# Side-chain substitutions in a nanobody directed at a bacterial head-tail adaptor protein

The site on this bacterial head-tail adaptor protein posed a problem of mixed chemistry. It consisted mostly of β-strands, on which threonines and small hydrophobic side chains lay close to arginines and a lysine. A binder had to cover the nonpolar surface while compensating the polar and charged groups for any water it displaced.

The target sequence was: MALAAGTLRETVLIEQQQETRNALGETTVAWVPFATRRASVESISYQEQERRKQIGGTGTFVVRCRFVDGITGKMRVKWSSRSDRLLYIASVVERGHRDEHELTCDEKAT

The starting nanobody (VHH) sequence was: QVQLQESGGGLVQAGGSLRLSCAASGSDFSDDAMGWYRQAPGKQREFVAISWLGSTHYAGSVKGRFTISRDNAKNTVYLQMNSLEPEDTAVYYCNVRYNDKYYWGQGTQVTVSA

Predicted starting complex, target first:
Amino acid sequence: MALAAGTLRETVLIEQQQETRNALGETTVAWVPFATRRASVESISYQEQERRKQIGGTGTFVVRCRFVDGITGKMRVKWSSRSDRLLYIASVVERGHRDEHELTCDEKAT
Amino acid sequence: QVQLQESGGGLVQAGGSLRLSCAASGSDFSDDAMGWYRQAPGKQREFVAISWLGSTHYAGSVKGRFTISRDNAKNTVYLQMNSLEPEDTAVYYCNVRYNDKYYWGQGTQVTVSA
């Protein structure tokens, strides 16, 4: 289904990891901006969450936004309009022909 | 054509403050993300702060010390830098993300002496 204008009520910052090394040679990770988007954020029902577990899947939220070139499952969504809650991307689905992305996310990184 | 001009850099003692400004031209950027990045010698350019649609985001290393703000009527973004440390020494770049492309200013040097 194509995104209706009124459904993109949230603001999100899509972040990617940038690795750096400290003076001891240890790898450290910082989350840096990748893209900003207006989006819809919807929770996945408990029944659907259980169904996904049975087939090896995951996800507690679905984020929909306009196409984001280069987005990957290693990124996360900072839900800026909702107290900067962090949603970690589990899957990326492109809808249409470079029109929209549908991101299945988990709120717990671990 | 999108143009960005930074100002406000300089030499400051550790613990001091500076305020950077970046004037943008070529469009109305009120709905676009604007921000600050920095690059120290021998290091990659790193994110400092971004402002978009009333939301602000900061790198962990500057959170609590730096404040980004903007004046959309003047097409200008600011970075108030407090409690400066020698490790904040870098060239600071303003940017805007417009039509899914990043545009950069020329940079302004900030040097923090011990």

All structures and binding effects described here came from computation, and none was measured experimentally. Residues were numbered sequentially along each chain, not by an antibody scheme.

In the starting model, the binder's framework residue Phe47 rested on target Val32 and Pro33. Its second complementarity-determining region (CDR2) supplied most of the remaining packing, through Ile50, Trp52, Leu53 and His57, while Arg97 and Asp100 of CDR3 made polar contacts. Each variant was made from, and compared with, the best design up to that point, called the parent sequence.

## 1. Ile50Leu and Ser55Lys

Together, Ile50Leu and Ser55Lys were predicted to be advantageous. Binder Ile50 had touched target Pro33, and leucine, which branches farther from the backbone, reached target Leu13 as well. Binder Ser55 had only grazed target Thr11 and Ser80, whereas the longer lysine lay against Ser80 and hydrogen-bonded to its backbone. Either CDR2 substitution could have supplied the gain, and both were carried forward.

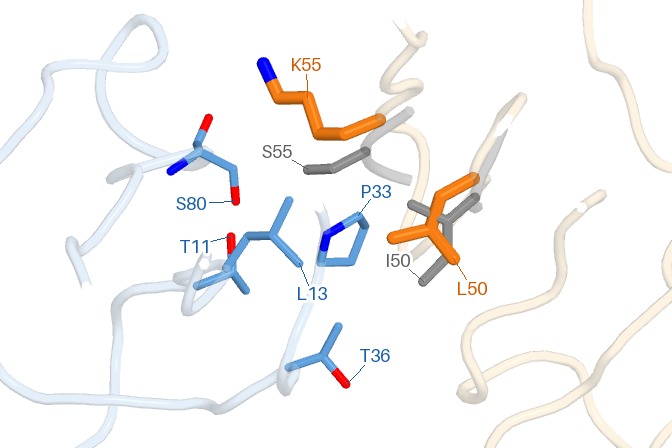
Ile50Leu and Ser55Lys near target Thr11, Leu13, Pro33 and Ser80, with old side chains in gray, new ones in orange and target residues in blue. These views use one predicted model apiece and draw its polar contacts as dashes; only those that persist from model to model count as bonds in the text.

## 2. Asp100Phe

The CDR3 substitution Asp100Phe was computed to be highly unfavorable. In the parent sequence, Asp100 formed salt bridges with target Arg37 and Arg66. The variant could not be placed reliably on the target, plausibly because an uncharged ring could not replace a carboxylate shared by two arginines. Aspartate was retained.

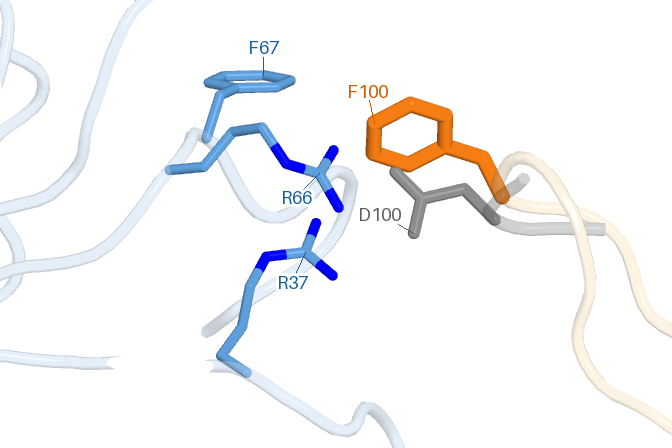
Asp100Phe, overlaid on the parent pose, with target Arg37, Arg66 and Phe67.

## 3. His57Lys and Asp100Glu

Combining His57Lys with Asp100Glu was predicted to be severely damaging. Binder His57 had rested on target Leu13 and hydrogen-bonded to target Lys78, while binder Asp100 had paired with the two arginines. No dependable binding geometry emerged for the variant. The new lysine may have been repelled by Lys78, or glutamate may have carried the same charge too far out. The effects could not be separated, and neither substitution was kept.

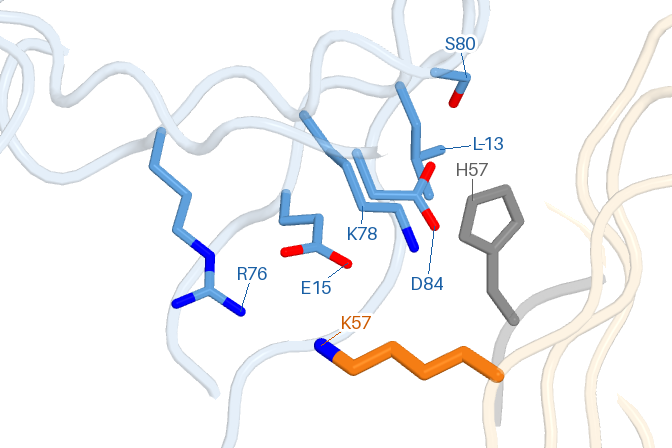
His57Lys among target residues including Leu13, Lys78 and Ser80.

## 4. Trp52Phe

Trp52Phe, in CDR2, was computed to be favorable. The smaller ring preserved the packing against target Thr11, Thr36 and Arg37, and the differences appeared around it. Binder Asp31 gained a salt bridge with target Arg38, binder Ala33 met target Thr36, and binder Leu53 met target Thr11, although Lys55 lost its hydrogen bond to the target backbone. Reduced bulk probably let neighboring residues settle closer to the strands. This variant became the parent sequence.

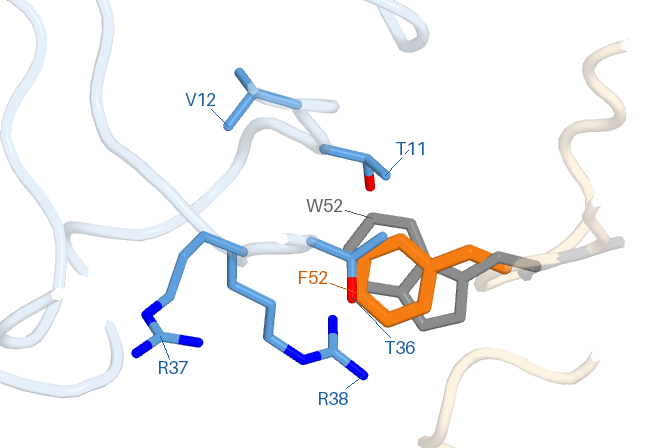
Trp52Phe beside target Thr11, Thr36, Arg37 and Arg38.

## 5. His57Tyr

His57Tyr was predicted to be very harmful. Tyrosine still lay against target Leu13 and Lys78 and also touched target Ser80, but the hydrogen bond moved from Lys78 to Ser80. Elsewhere, binder Asp31 lost its salt bridge to target Arg38, and binder Gln44 lost a hydrogen bond to the backbone of target Glu19. The longer ring may have shifted the nanobody on the surface, so histidine stayed.

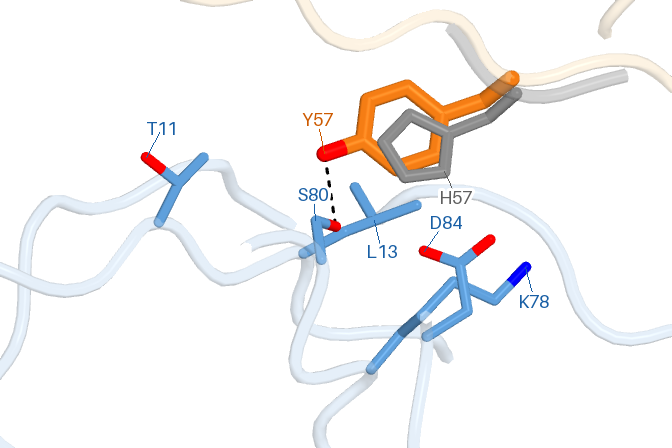
His57Tyr with target Leu13, Lys78 and Ser80.

## 6. Asp100Pro

The effect of Asp100Pro was computed to be strongly unfavorable. It removed the carboxylate that had engaged target Arg37 and Arg66, and the arrangement of the complex became uncertain. Proline could also have distorted CDR3 by restricting its backbone, but loss of the salt bridges was the simpler explanation, shared with Asp100Phe. The parent sequence was unchanged.

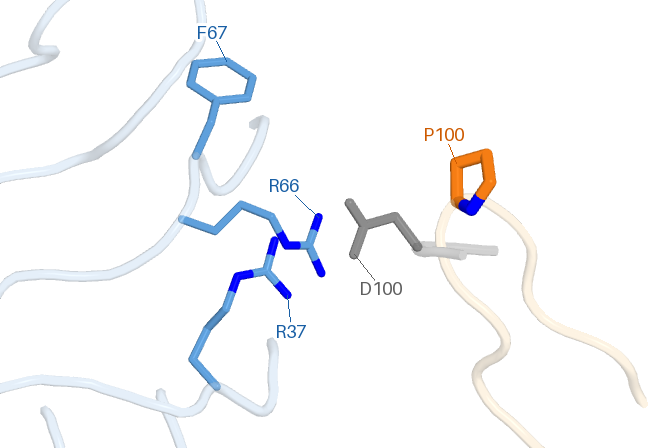
Asp100Pro, superimposed on the parent pose, near target Arg37, Arg66 and Phe67.

## 7. Lys55Gln

In CDR2, Lys55Gln was predicted to be highly damaging. Glutamine maintained the contact with target Ser80 and added one with target Thr11, so local packing did not explain the result. The only contact lost was in another loop, the salt bridge from binder Asp100 to target Arg66, which may have contributed. Lysine was kept.

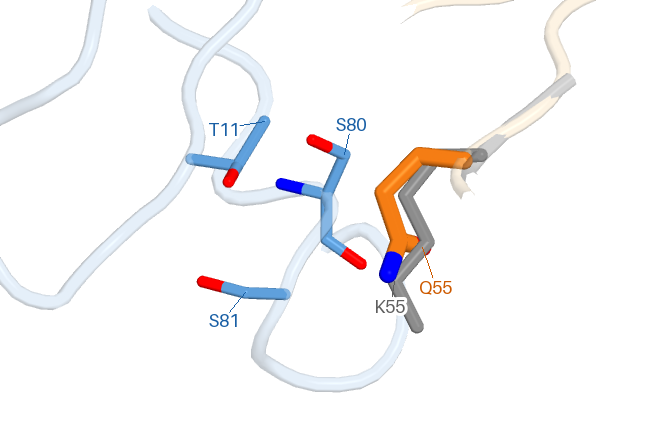
Lys55Gln next to target Thr11, Ser80 and Ser81.

## 8. Leu53Asn and His57Gln

A variant carrying Leu53Asn and His57Gln was predicted to be severely harmful. Binder Leu53 had covered target Thr11 and Arg38, and binder His57 had engaged target Leu13 and Lys78. With polar amides at both positions, no convincing complex was obtained. Loss of nonpolar and ring surface was a reasonable explanation, though neither substitution could be blamed alone. Both were dropped.

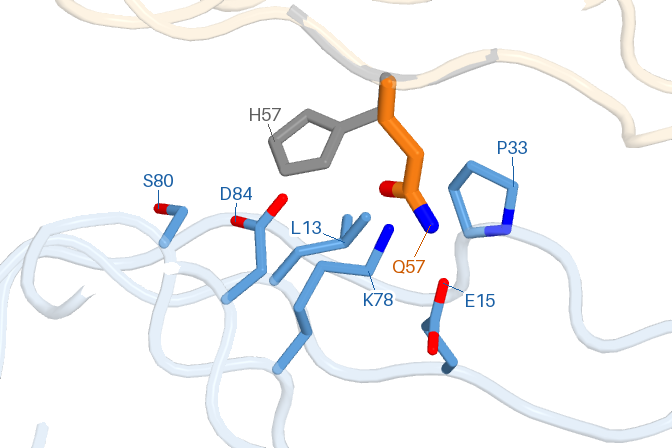
His57Gln, laid over the parent pose, with target residues including Leu13, Lys78 and Ser80.

## 9. Asp31Gly and Leu53Tyr

Asp31Gly in CDR1, paired with Leu53Tyr in CDR2, was computed to be very unfavorable. Both original residues had contacted target Arg38, the aspartate through charge and the leucine through packing that extended to target Thr11. The variant's placement was unreliable. Removal of the acid, added backbone flexibility or crowding by tyrosine could each have been responsible, and the parent sequence stood.

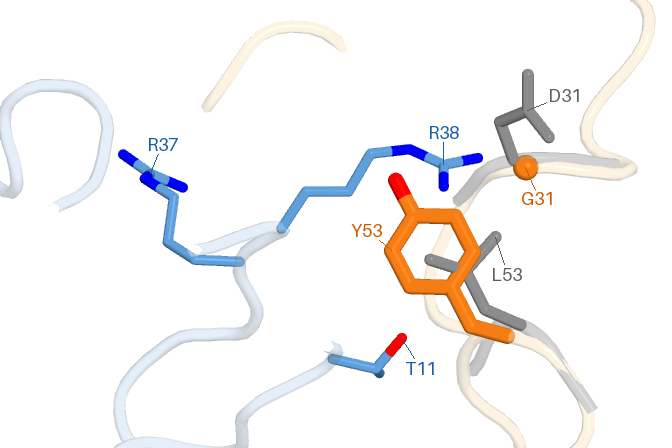
Leu53Tyr and Asp31Gly, overlaid on the parent pose, with target Thr11, Arg37 and Arg38.

## 10. Leu53Trp and Arg97Thr

Leu53Trp with Arg97Thr was predicted to be strongly damaging. Tryptophan reached the same target residues as leucine, Thr11 and Arg38. Binder Arg97 had hydrogen-bonded to the backbone of target Phe34 while sitting near the like charge of target Arg37, and threonine made no persistent contact. Binder Asp31, Gln44 and Asp100 also lost their links to target Arg38, Glu19 and Arg66, respectively. Any relief of repulsion was apparently outweighed by added bulk, lost contacts or both, and neither substitution was adopted.

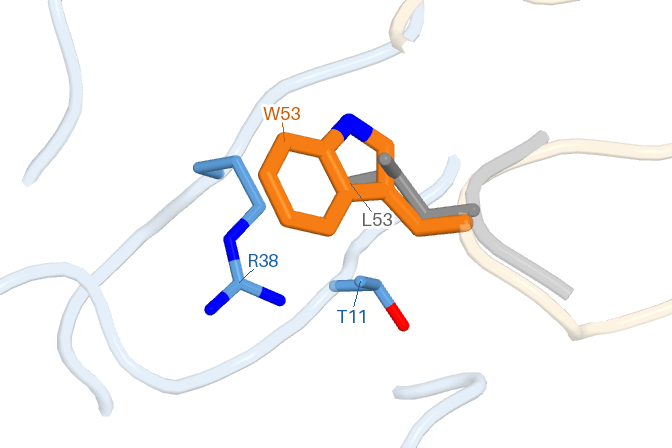
Leu53Trp beside target Thr11 and Arg38.

## 11. Arg97Glu

The charge reversal Arg97Glu was predicted to be helpful. Where arginine had placed a positive charge near target Arg37, glutamate formed a salt bridge with it. The hydrogen bond to target Phe34 gave way to packing on target Ala35 and hydrogen bonds to both the backbone and side chain of target Thr36. Turning repulsion into attraction, which threonine could not do, probably explained the gain, despite loss of the bond from binder Gln44 to target Glu19. Glu97 entered the parent sequence.

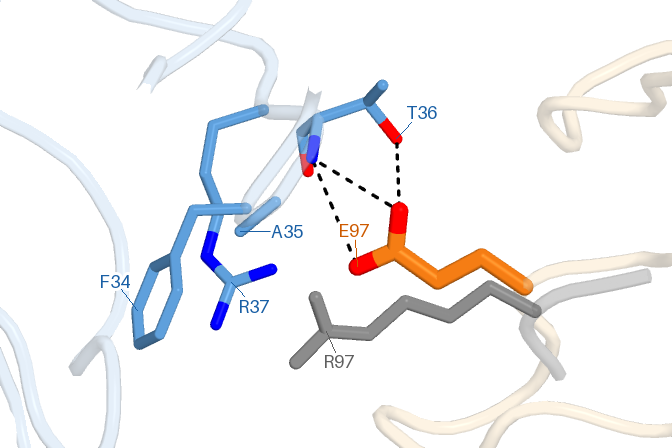
Arg97Glu along target Phe34, Ala35, Thr36 and Arg37.

## 12. Phe52Leu and Asp100Pro

Introduced together, Phe52Leu and Asp100Pro were computed to be highly unfavorable. The binder gave up both the ring that had covered target Thr11, Thr36 and Arg37 and the acid that had bridged target Arg37 and Arg66, and it found no well-defined position. Asp100Pro had been very damaging alone in an earlier parent sequence, so this result said little about leucine. The pair was discarded.

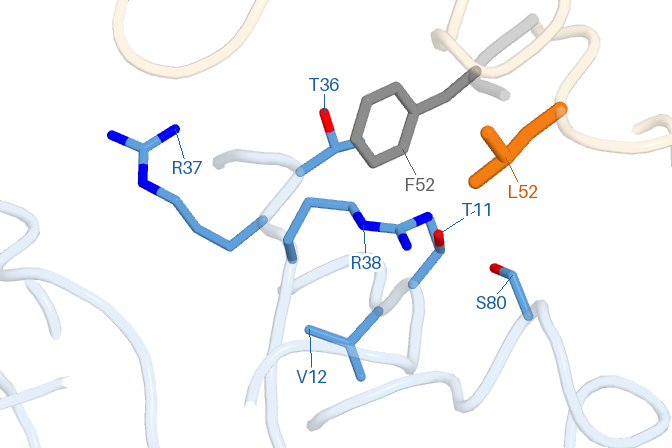
Phe52Leu from the double variant, with target Thr11, Thr36, Arg37 and Ser80.

## 13. Leu50Ala

Shortening a CDR2 side chain by Leu50Ala was predicted to be very harmful. Leucine had spanned target Leu13 and Pro33, and without it the complex could not be modelled with confidence. A methyl group was presumably too short to cover this hydrophobic patch. Leucine remained.

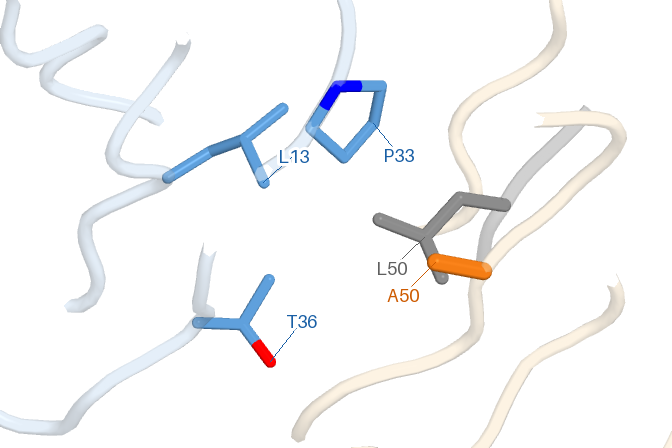
Leu50Ala facing target Leu13, Pro33 and Thr36.

## 14. Phe52Leu

On its own, Phe52Leu was predicted to be severely damaging. Leucine held on to target Thr11 and reached target Ser80, but left target Thr36 and Arg37. Binder Leu53 and Lys55 also lost their packing against target Arg38 and Ser80, respectively. New packing by binder Glu97 on target Thr36 and binder Asp100 on target Arg37 did not compensate. Considered alongside Trp52Phe, this suggested that the position suited a compact, flat ring, and that smaller size alone was no benefit. Phenylalanine was retained.

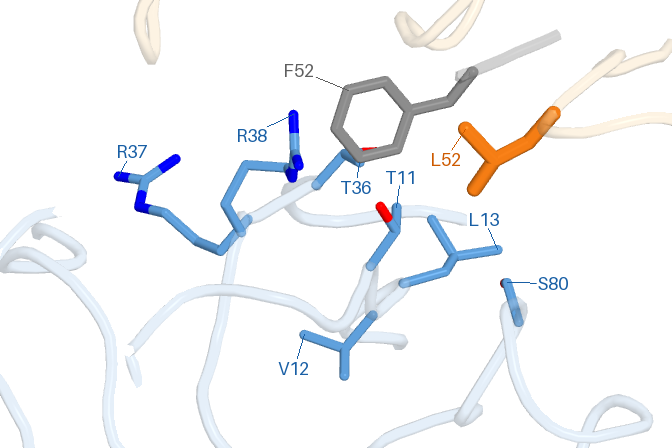
Phe52Leu alone, with target Thr11, Thr36, Arg37, Arg38 and Ser80.

## 15. Leu50Tyr and Leu53Phe

The aromatic pair Leu50Tyr and Leu53Phe was computed to be strongly unfavorable. Binder Tyr50 kept target Leu13 and Pro33 and added Thr36, while binder Phe53 kept target Thr11 and Arg38. However, the hydrogen bond from binder His57 to target Lys78 disappeared. One or both rings may have crowded CDR2, although the contacts hardly accounted for so large an effect. Both leucines stayed.

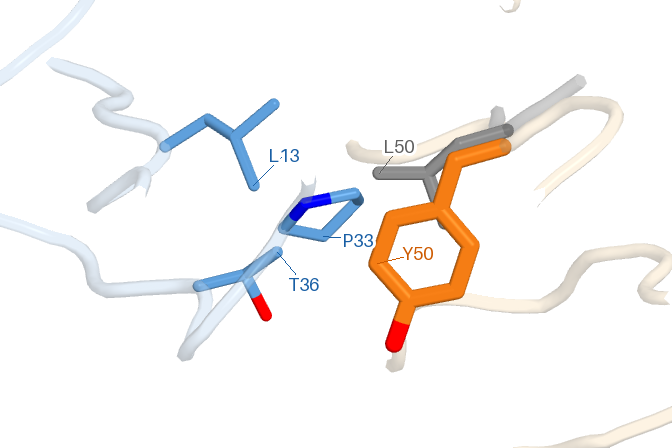
Leu50Tyr against target Leu13, Pro33 and Thr36.

## 16. Tyr102Val

Tyr102Val, in CDR3, was predicted to be tolerated, with essentially no change. Tyrosine had hydrogen-bonded to the backbone of target Phe34, whereas valine had no lasting contact, and binder Gln44 regained its bond to the backbone of target Glu19. Either the tyrosine bond contributed little or the two changes offset each other. The parent sequence was left as it was.

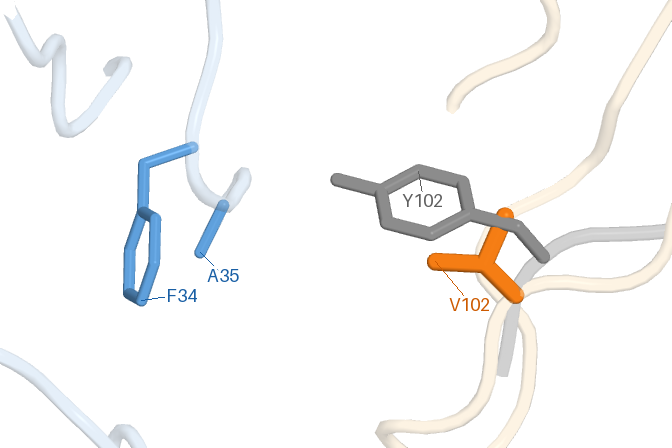
Tyr102Val near target Phe34 and Ala35.

## The final design and the preferences of the site

The best design was variant 11, which carried Ile50Leu, Trp52Phe, Ser55Lys and Arg97Glu. It was computed to be far more favorable than the starting nanobody, and its interface was modelled with confidence.

Its sequence was: QVQLQESGGGLVQAGGSLRLSCAASGSDFSDDAMGWYRQAPGKQREFVALSFLGKTHYAGSVKGRFTISRDNAKNTVYLQMNSLEPEDTAVYYCNVEYNDKYYWGQGTQVTVSA

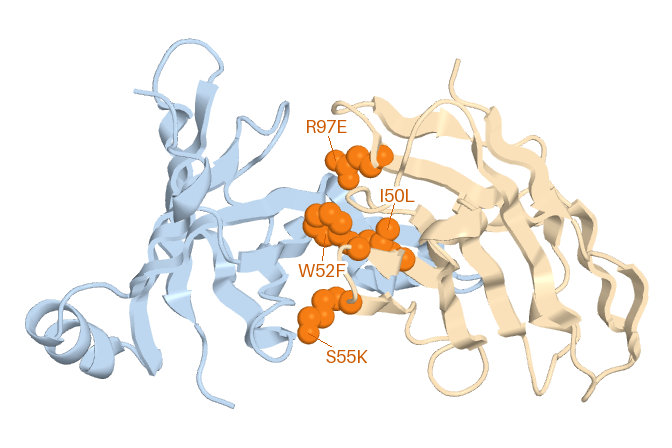
The final complex, with the target in pale blue, the binder in pale orange and the side chains that differ from the start as orange spheres.

The predictions favored a closely fitted CDR2, flanked by binder Ala33 on target Thr36 and binder Phe47 on target Val32 and Pro33, two positions that were never varied. In CDR2, they preferred leucine at position 50 over target Leu13 and Pro33, and phenylalanine at 52 over target Thr11, Thr36 and Arg37. They also preferred lysine at 55 beside target Ser80, and histidine at 57 against target Leu13 and Lys78. Leucine remained at 53, on target Thr11 and Arg38, although its alternatives were tested only in pairs.

In CDR3, the predictions favored acids facing the target's arginines: glutamate at 97 for Arg37 and neighboring Thr36, and aspartate at 100 for Arg37 and Arg66. Binder position 102 accepted valine as readily as tyrosine.

The binder changes to avoid, by the same predictions, were truncation at 50, loss of the ring at 52, glutamine at 55, tyrosine at 57, arginine at 97 and removal of the acid at 100. Larger aromatic residues in CDR2 never appeared in an improved variant, even when they touched more of the target. Matching the size and charge of each side chain to the surface seemed to matter more for predicted binding than adding contacts.